The target is a DUF1876 domain-containing protein from Micromonosporaceae, possibly just one domain of it. The site is a face of beta strands and adjoining loops, mixing hydrophobic and charged side chains. The binder is a nanobody, and both chains are numbered sequentially, without an antibody scheme.

Target: MTAMKRWNVEILIGEVDNRTYAEAQLYDEIRDDLVGTGQARLRPDEPDIPEIGDEIAVSRALSELGHRLLVAAAGDLEEATHHHVSLER

Starting binder: QVQLVESGGGSVQAGGSLRLSCAASGYTLSNGVVGWFRQAPGKEREGVAALFTRRGRAYYADSVKGRFTVSLDNAKNTVYLQMNSLKPEDTALYYCAARPSLRSSRQGGSLGMYWGQGTQVTVSA

A model of the two together, with the target as the first chain:
Amino acid sequence: MTAMKRWNVEILIGEVDNRTYAEAQLYDEIRDDLVGTGQARLRPDEPDIPEIGDEIAVSRALSELGHRLLVAAAGDLEEATHHHVSLER
Amino acid sequence: QVQLVESGGGSVQAGGSLRLSCAASGYTLSNGVVGWFRQAPGKEREGVAALFTRRGRAYYADSVKGRFTVSLDNAKNTVYLQMNSLKPEDTALYYCAARPSLRSSRQGGSLGMYWGQGTQVTVSA
């Protein structure tokens, strides 16, 4: 029987120099954190609507986190099987 | 009660250094975002640096890259801004601000930013 597992994702947002930065941090009780990052820059001639910058930066952070998790899975499988693994997608 | 207190401001000649401190009480900084902002006379407030404190990732405005460094001392619950090679255009009132993580908030807790009172930095030519 496999025990239930819990993973946590926290999203943190900061602003510097008219850019929005986001970090999506995946962690659990056992493993080191995986982090995806994203940023967005609003053009000077656009309305300053903070939610748009947040949404873009967070979307990019979550996408990177997803990719990093897939890469980690490939690495774990290679370690367990002693073979190179190429993941589709 | 959450409180952020800046210190370390002062007057220096161009090329000099200052270290600003932002001490937090009533809130633990270790898993959140702490930002440094500044406002020069006649200008809008601008973000200078941000520190994502869990893993220590920092971001800087282009105008201060390579000269300013932000860091966290978890034991003292304090964020620092080390400012080197200061220029007259760095003259401003400097603020720290923190945004608590939703995960670390109590049920129904605040999602807004906490701000300090500011500390003045003056750089003479």

All structures and binding effects here are computed, and none has been checked experimentally. Each variant is built on, and compared with, the incumbent, meaning the best design so far.

## Variant 1: S101I

With S101I, the binder is expected to bind about as tightly, so the incumbent stays. Ser101 in CDR3 only grazes target Glu10 and Leu12, and isoleucine finds no lasting partner, so little is lost or gained.

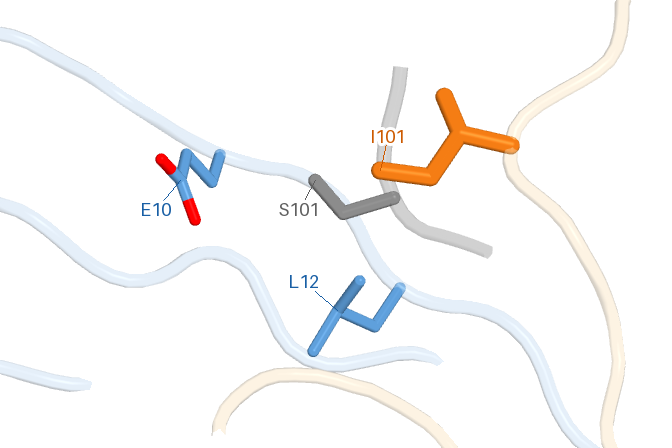
S101I beside target Glu10 and Leu12, with the old side chain gray, the new one orange and target residues blue. Here and below, any dashes link polar atoms that lie close in one sampled model; only those that persist from model to model count as bonds in the text.

## Variant 2: F52L

Assuming the binder acquires F52L, the complex is predicted to be less stable. Phe52 in CDR2 lies against target Leu12, Ile13, Tyr21 and Glu23. Leucine yields no reliable binding pose, which suggests that hydrophobicity alone cannot replace the broad, flat ring.

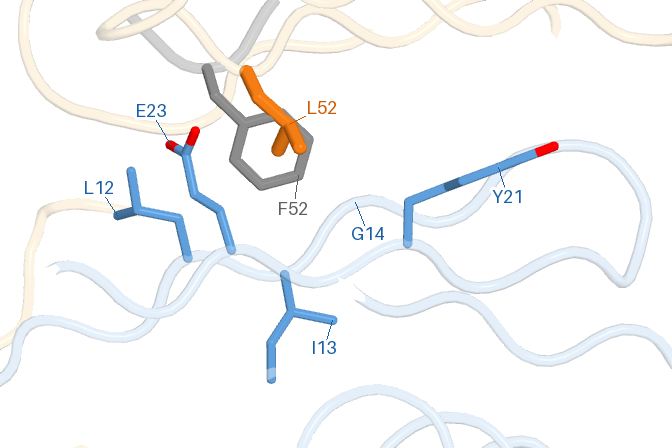
F52L with target Leu12, Ile13, Gly14, Tyr21 and Glu23.

## Variant 3: F52R

The modeled interaction of the F52R variant loses strength against the incumbent. Arginine could in principle pair with target Glu23, but the binder has no dependable placement. A flexible, charged chain probably suits the patch around target Leu12 and Tyr21 poorly.

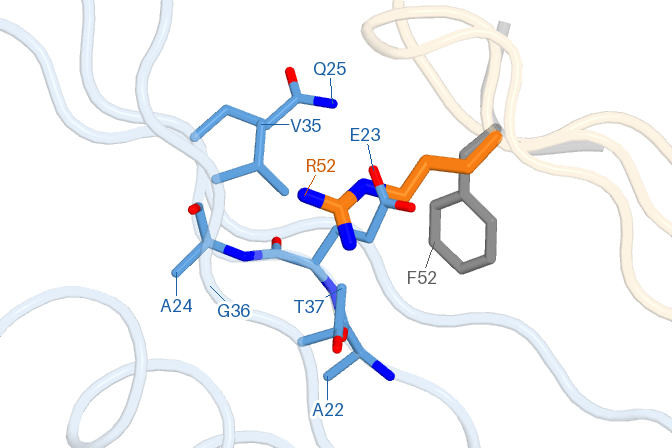
The F52R variant laid onto the earlier pose, near target Glu23, Gln25, Val35 and Thr37.

## Variant 4: F52H

Introduced into the incumbent, F52H produces a predicted loss in binding. Histidine keeps a flat ring, but a smaller, more polar one that may cover the same patch less well. The pose is again uncertain, and Phe52 stays.

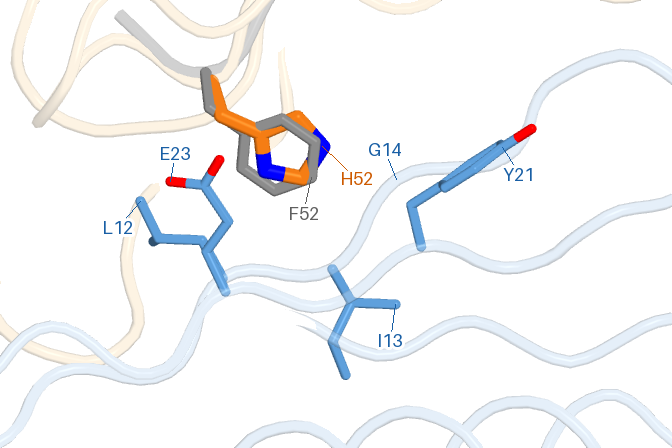
The F52H variant laid onto the earlier pose, near target Leu12, Ile13, Tyr21 and Glu23.

## Variant 5: A50T and F52Y

With A50T and F52Y, the binder is expected to bind less tightly. Ala50 in CDR2 only brushes target Val16. Both edits add a hydroxyl, which can be costly to bury, but the pose is unreliable and neither can be blamed individually.

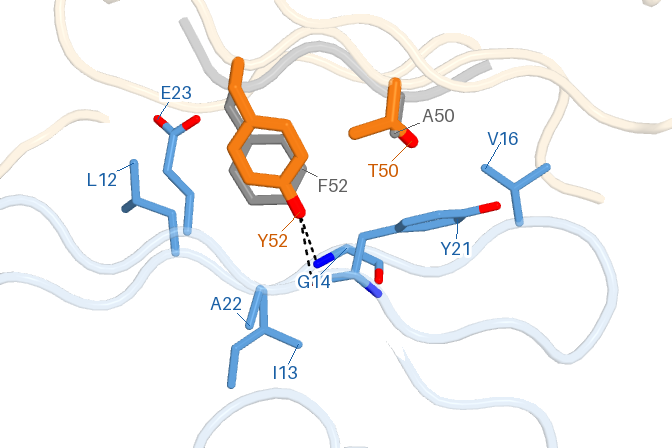
A50T and F52Y near target Leu12, Val16, Tyr21 and Glu23.

## Variant 6: R103G

With R103G in place, the complex should be about as stable as before, by prediction. Neither arginine nor glycine at this CDR3 position holds a steady contact. Elsewhere, binder Val33 meets target Ile13 and binder Gly47 forms a backbone hydrogen bond with target Asp17, to no net benefit. Arg103 stays.

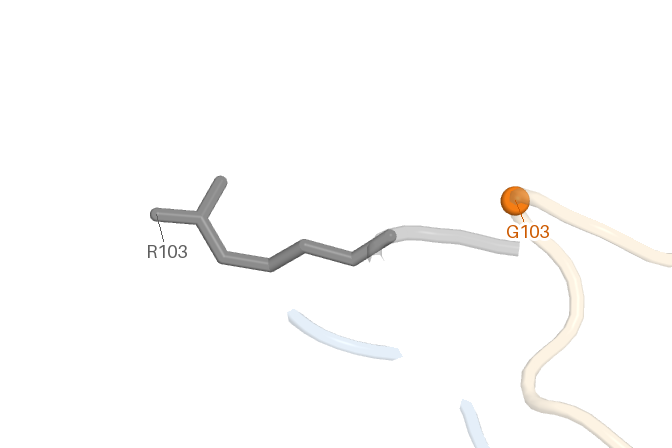
R103G, with the old binder laid onto the new pose and no target residue close enough to draw.

## Variant 7: Y59I

The Y59I variant's predicted interaction gains strength, making it the incumbent. Tyr59 in CDR2 touches only target Tyr21, whereas isoleucine also reaches Val16 and Arg19.

The pose shifts too. Binder Phe52 picks up target Gly14, and binder Arg54 leaves target Gln25 for Val35 and a hydrogen bond to the Asp32 backbone. Binder Asn31 loses its hydrogen bond to target Glu10, and binder Arg57 its salt bridge to target Glu23. The gain may owe as much to this reseating as to isoleucine itself.

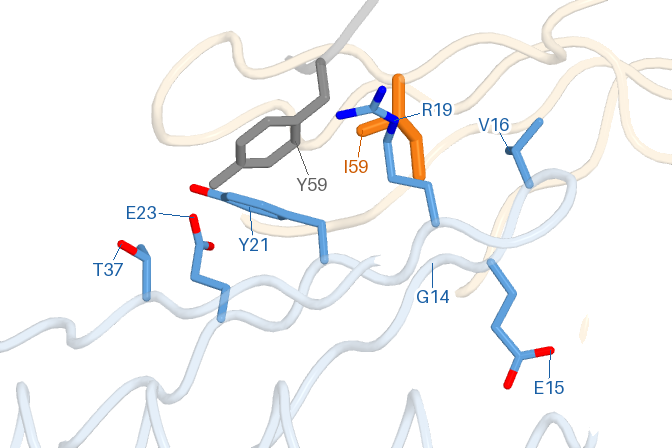
Y59I among target Gly14, Val16, Arg19 and Tyr21.

## Variant 8: L102R

L102R produces no net change in predicted binding and is not kept. Leu102 in CDR3 rests against target Glu10 and hydrogen bonds to it through the backbone. Arginine keeps only that bond, which needs no particular side chain, and forms no salt bridge.

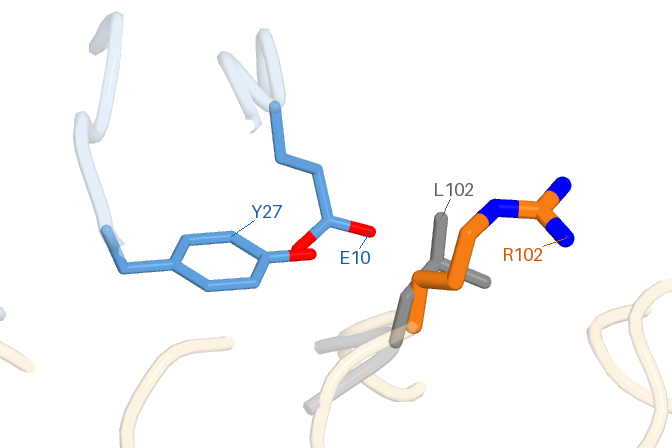
L102R near target Glu10 and Tyr27.

## Variant 9: V33L and R57I

With V33L and R57I, the binder is expected to bind more tightly, and both carry forward. In CDR1, Val33 has no steady contact, while the longer leucine just reaches target Leu12, Ile13 and Gly14. In CDR2, Ile57 keeps arginine's contact with target Tyr21 but gives up its hydrogen bond to Gln39. Binder Asp62 also loses a salt bridge to target Arg41. Better nonpolar coverage may outweigh those losses, though the credit cannot be divided.

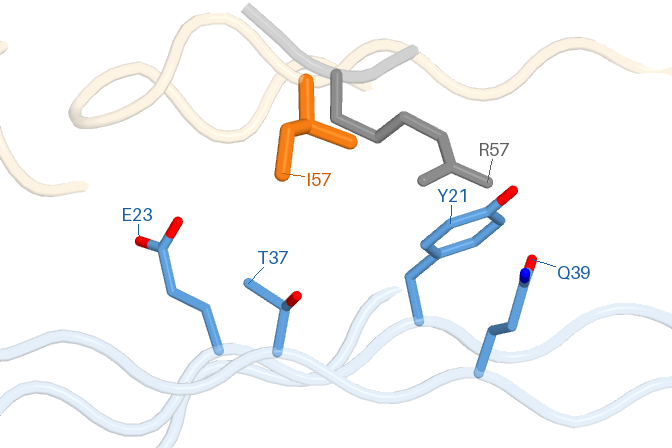
R57I near target Tyr21, Glu23, Thr37 and Gln39.

## Variant 10: G32N and R54I

Assuming the binder acquires G32N and R54I, the modeled complex is less stable. Position 32 in CDR1 skims target Leu12 either way. Ile54 keeps target Val35 and adds Gln25, but cannot make arginine's hydrogen bond to the target Asp32 backbone. Binder Ser101 also loses a hydrogen bond to target Glu10. These losses may explain the decline.

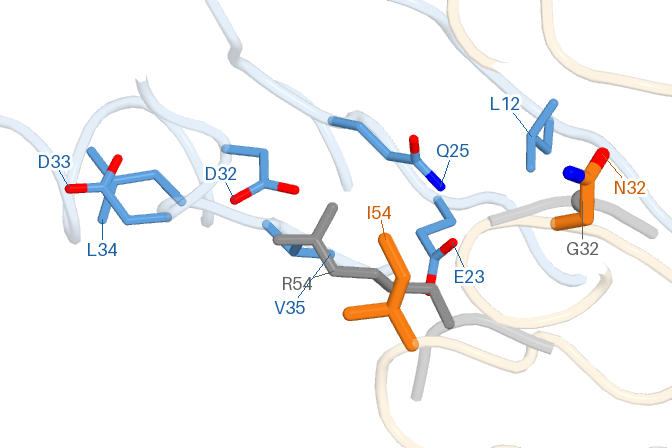
G32N and R54I near target Leu12, Gln25, Asp32 and Val35.

## Variant 11: G32R, A50S and R103Y

The variant carrying G32R, A50S and R103Y loses a great deal of predicted strength and has no trustworthy pose. In the incumbent, Gly32 and Ala50 make only glancing contacts, but Arg103 now hydrogen bonds to target Gln25 and leans on Tyr27. Losing that, crowding position 32 or making position 50 polar could each contribute.

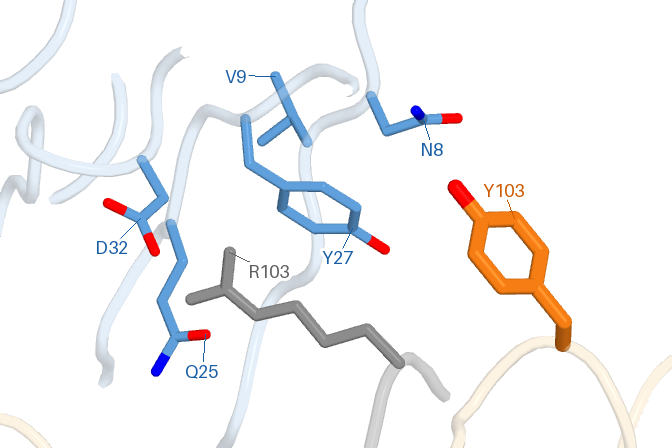
R103Y, with the variant laid onto the earlier pose, near target Gln25, Tyr27 and Asp32.

## Variant 12: R54I

Introduced alone, R54I produces a loss in predicted binding. Arginine's hydrogen bond to the target Asp32 backbone and its contact with Val35 give way to faint contact with Glu23 and Gln25. This edit could therefore account for the decline in variant 10.

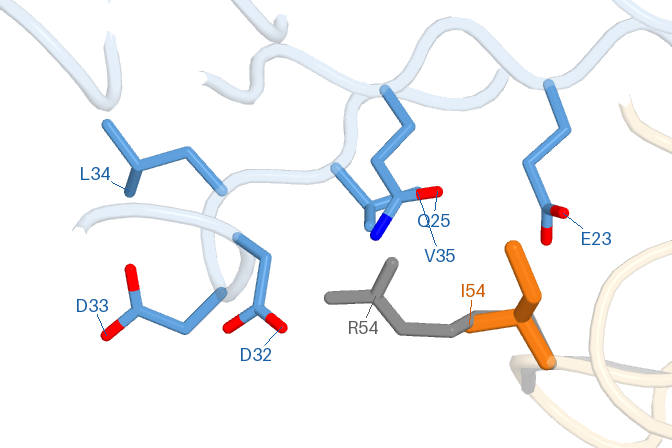
R54I near target Glu23, Gln25, Asp32 and Val35.

## Variant 13: P100D

With P100D, the binder is expected to bind far less tightly. Pro100 in CDR3 hardly meets target Glu10, and aspartate has no steady contact. Yet binder Arg54 loses its bond to target Asp32, and binder Leu102 its packing against target Glu10. Proline may be holding the loop in shape, and an added negative charge may be unwelcome on this acidic face.

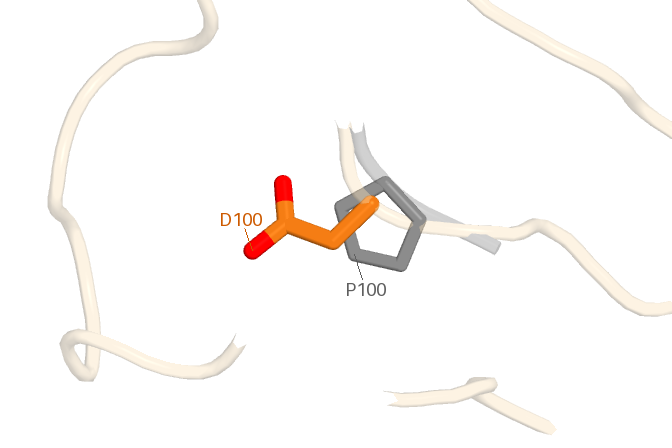
P100D, with no target residue close enough to draw.

## Variant 14: R54V

Should the binder acquire R54V, the complex is predicted to be less stable. Valine only skims target Glu23, Gln25 and Val35. Like isoleucine, it branches close to the backbone and seems to offer too little packing to repay the lost hydrogen bond.

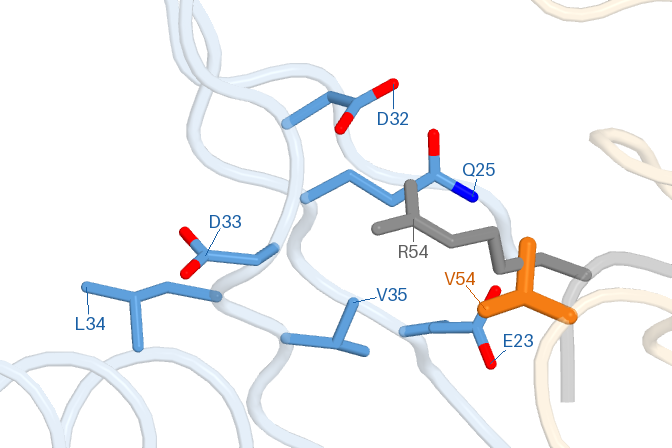
R54V near target Glu23, Gln25, Asp32 and Val35.

## Variant 15: R54L, R55S and I59Y

The modeled interaction of the R54L, R55S and I59Y variant gains strength, and it becomes the incumbent. Leucine, branching farther out, gives up arginine's hydrogen bond but settles against target Gln25, Asp33 and Val35. Binder Arg55 touches target Val35 but sits near the like-charged target Arg68. Serine removes that repulsion and hydrogen bonds to target Glu23 through both side chain and backbone. The restored Tyr59 matches isoleucine's current contacts with target Gly14, Val16 and Tyr21.

Elsewhere, binder Arg103 gains a salt bridge to target Asp33, binder Phe52 trades target Gly14 for Ala22, and binder Ile57 trades target Tyr21 for Thr37. No single edit can claim the gain.

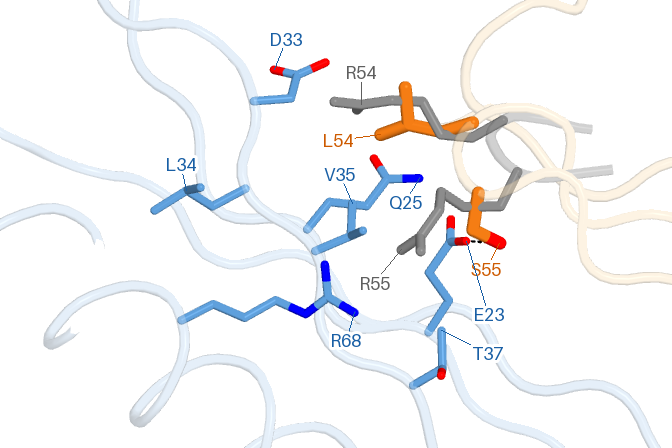
R54L and R55S near target Glu23, Gln25, Asp33, Val35 and Arg68.

## Variant 16: A50L

A50L produces a gain in predicted binding and carries forward. Ala50 now has no steady contact, whereas leucine reaches target Gly14 and Val16, plausibly filling the space above the glycine. That seems to outweigh losing binder Ser55's backbone bond to target Glu23, binder Ile57's contact with target Thr37 and binder Tyr59's with target Gly14.

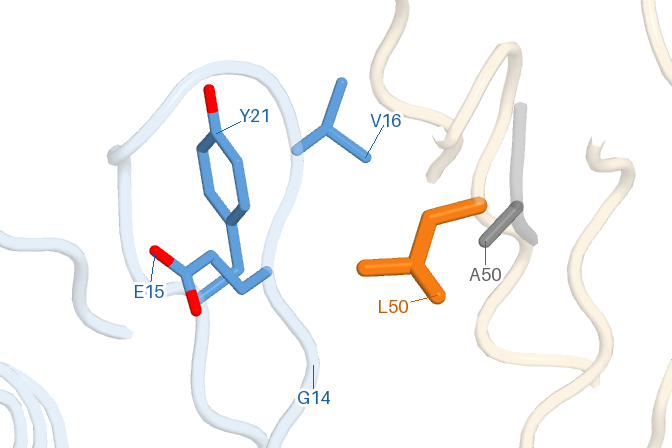
A50L with target Gly14, Glu15, Val16 and Tyr21.

## Variant 17: N31P, Y59F and S101D

With N31P, Y59F and S101D, the binder is expected to bind less tightly. Proline, which has no backbone NH, loses Asn31's backbone hydrogen bond to target Gln25. Phe59 keeps the contact with target Tyr21, while Asp101 presses a negative charge against target Glu10. The lost bond and the repulsion are likely causes, but neither is isolated.

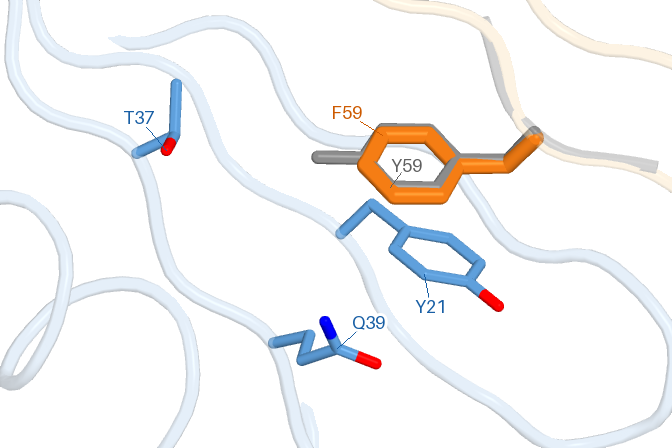
Y59F near target Tyr21, Thr37 and Gln39.

## Variant 18: S101L

Assuming the binder acquires S101L, the modeled complex is less stable. Serine lightly touches target Glu10 and Gln25, while leucine lies firmly against both and Leu12. However, binder Asn31 loses its backbone bond to target Gln25, so the extra bulk may displace something more valuable.

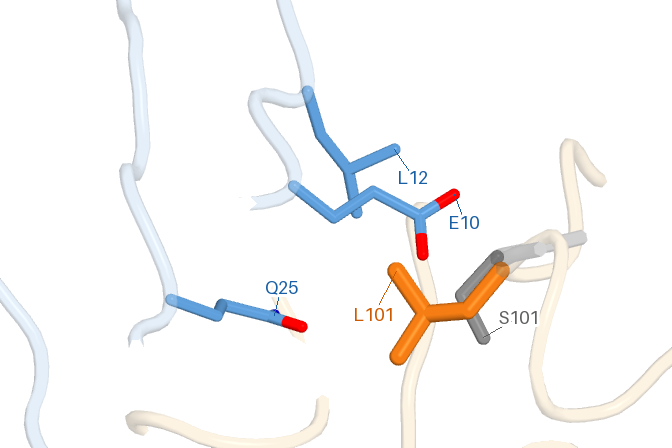
S101L against target Glu10, Leu12 and Gln25.

## What the target wants

The best design is variant 16, predicted to bind far better than the start and modeled with a confident interface. It carries V33L, A50L, R54L, R55S and R57I, with position 59 back at tyrosine.

Final binder: QVQLVESGGGSVQAGGSLRLSCAASGYTLSNGLVGWFRQAPGKEREGVALLFTLSGIAYYADSVKGRFTVSLDNAKNTVYLQMNSLKPEDTALYYCAARPSLRSSRQGGSLGMYWGQGTQVTVSA

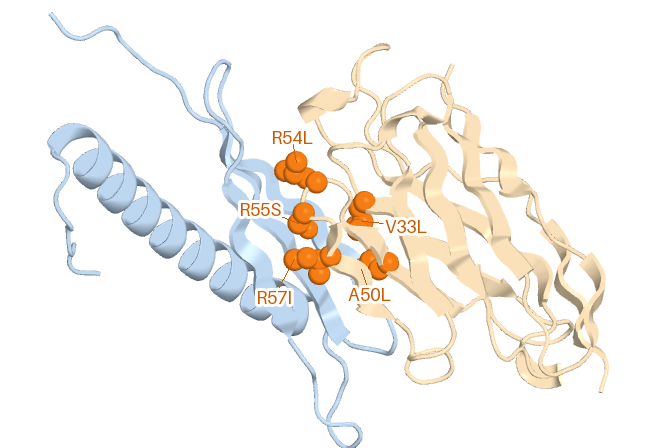
The final complex, with the target pale blue, the binder pale orange and side chains that differ from the start as orange spheres.

The predictions favor a largely hydrophobic CDR2 built around Phe52, which covers target Leu12, Tyr21, Ala22 and Glu23. Beside it they favor leucine at 50 over target Gly14 and Val16, and tyrosine or isoleucine at 59 against target Tyr21. Leucine at 54 and a small hydrogen-bonding serine at 55 are supported only as part of a group, as are Leu33 and Ile57.

Polar contacts complete the modeled interface. The binder's backbone bonds to target Gln25 at Asn31, to Asp17 at Asp62 and to Glu10 at Leu102. Binder Asp62 also pairs with target Arg19, and binder Arg103 engages target Gln25, Tyr27 and Asp33.

The predictions argue against replacing Phe52, putting isoleucine or valine at 54, and swapping Pro100 for aspartate. At 101, extra bulk brings no benefit, and an acidic side chain beside target Glu10 looks unfavorable.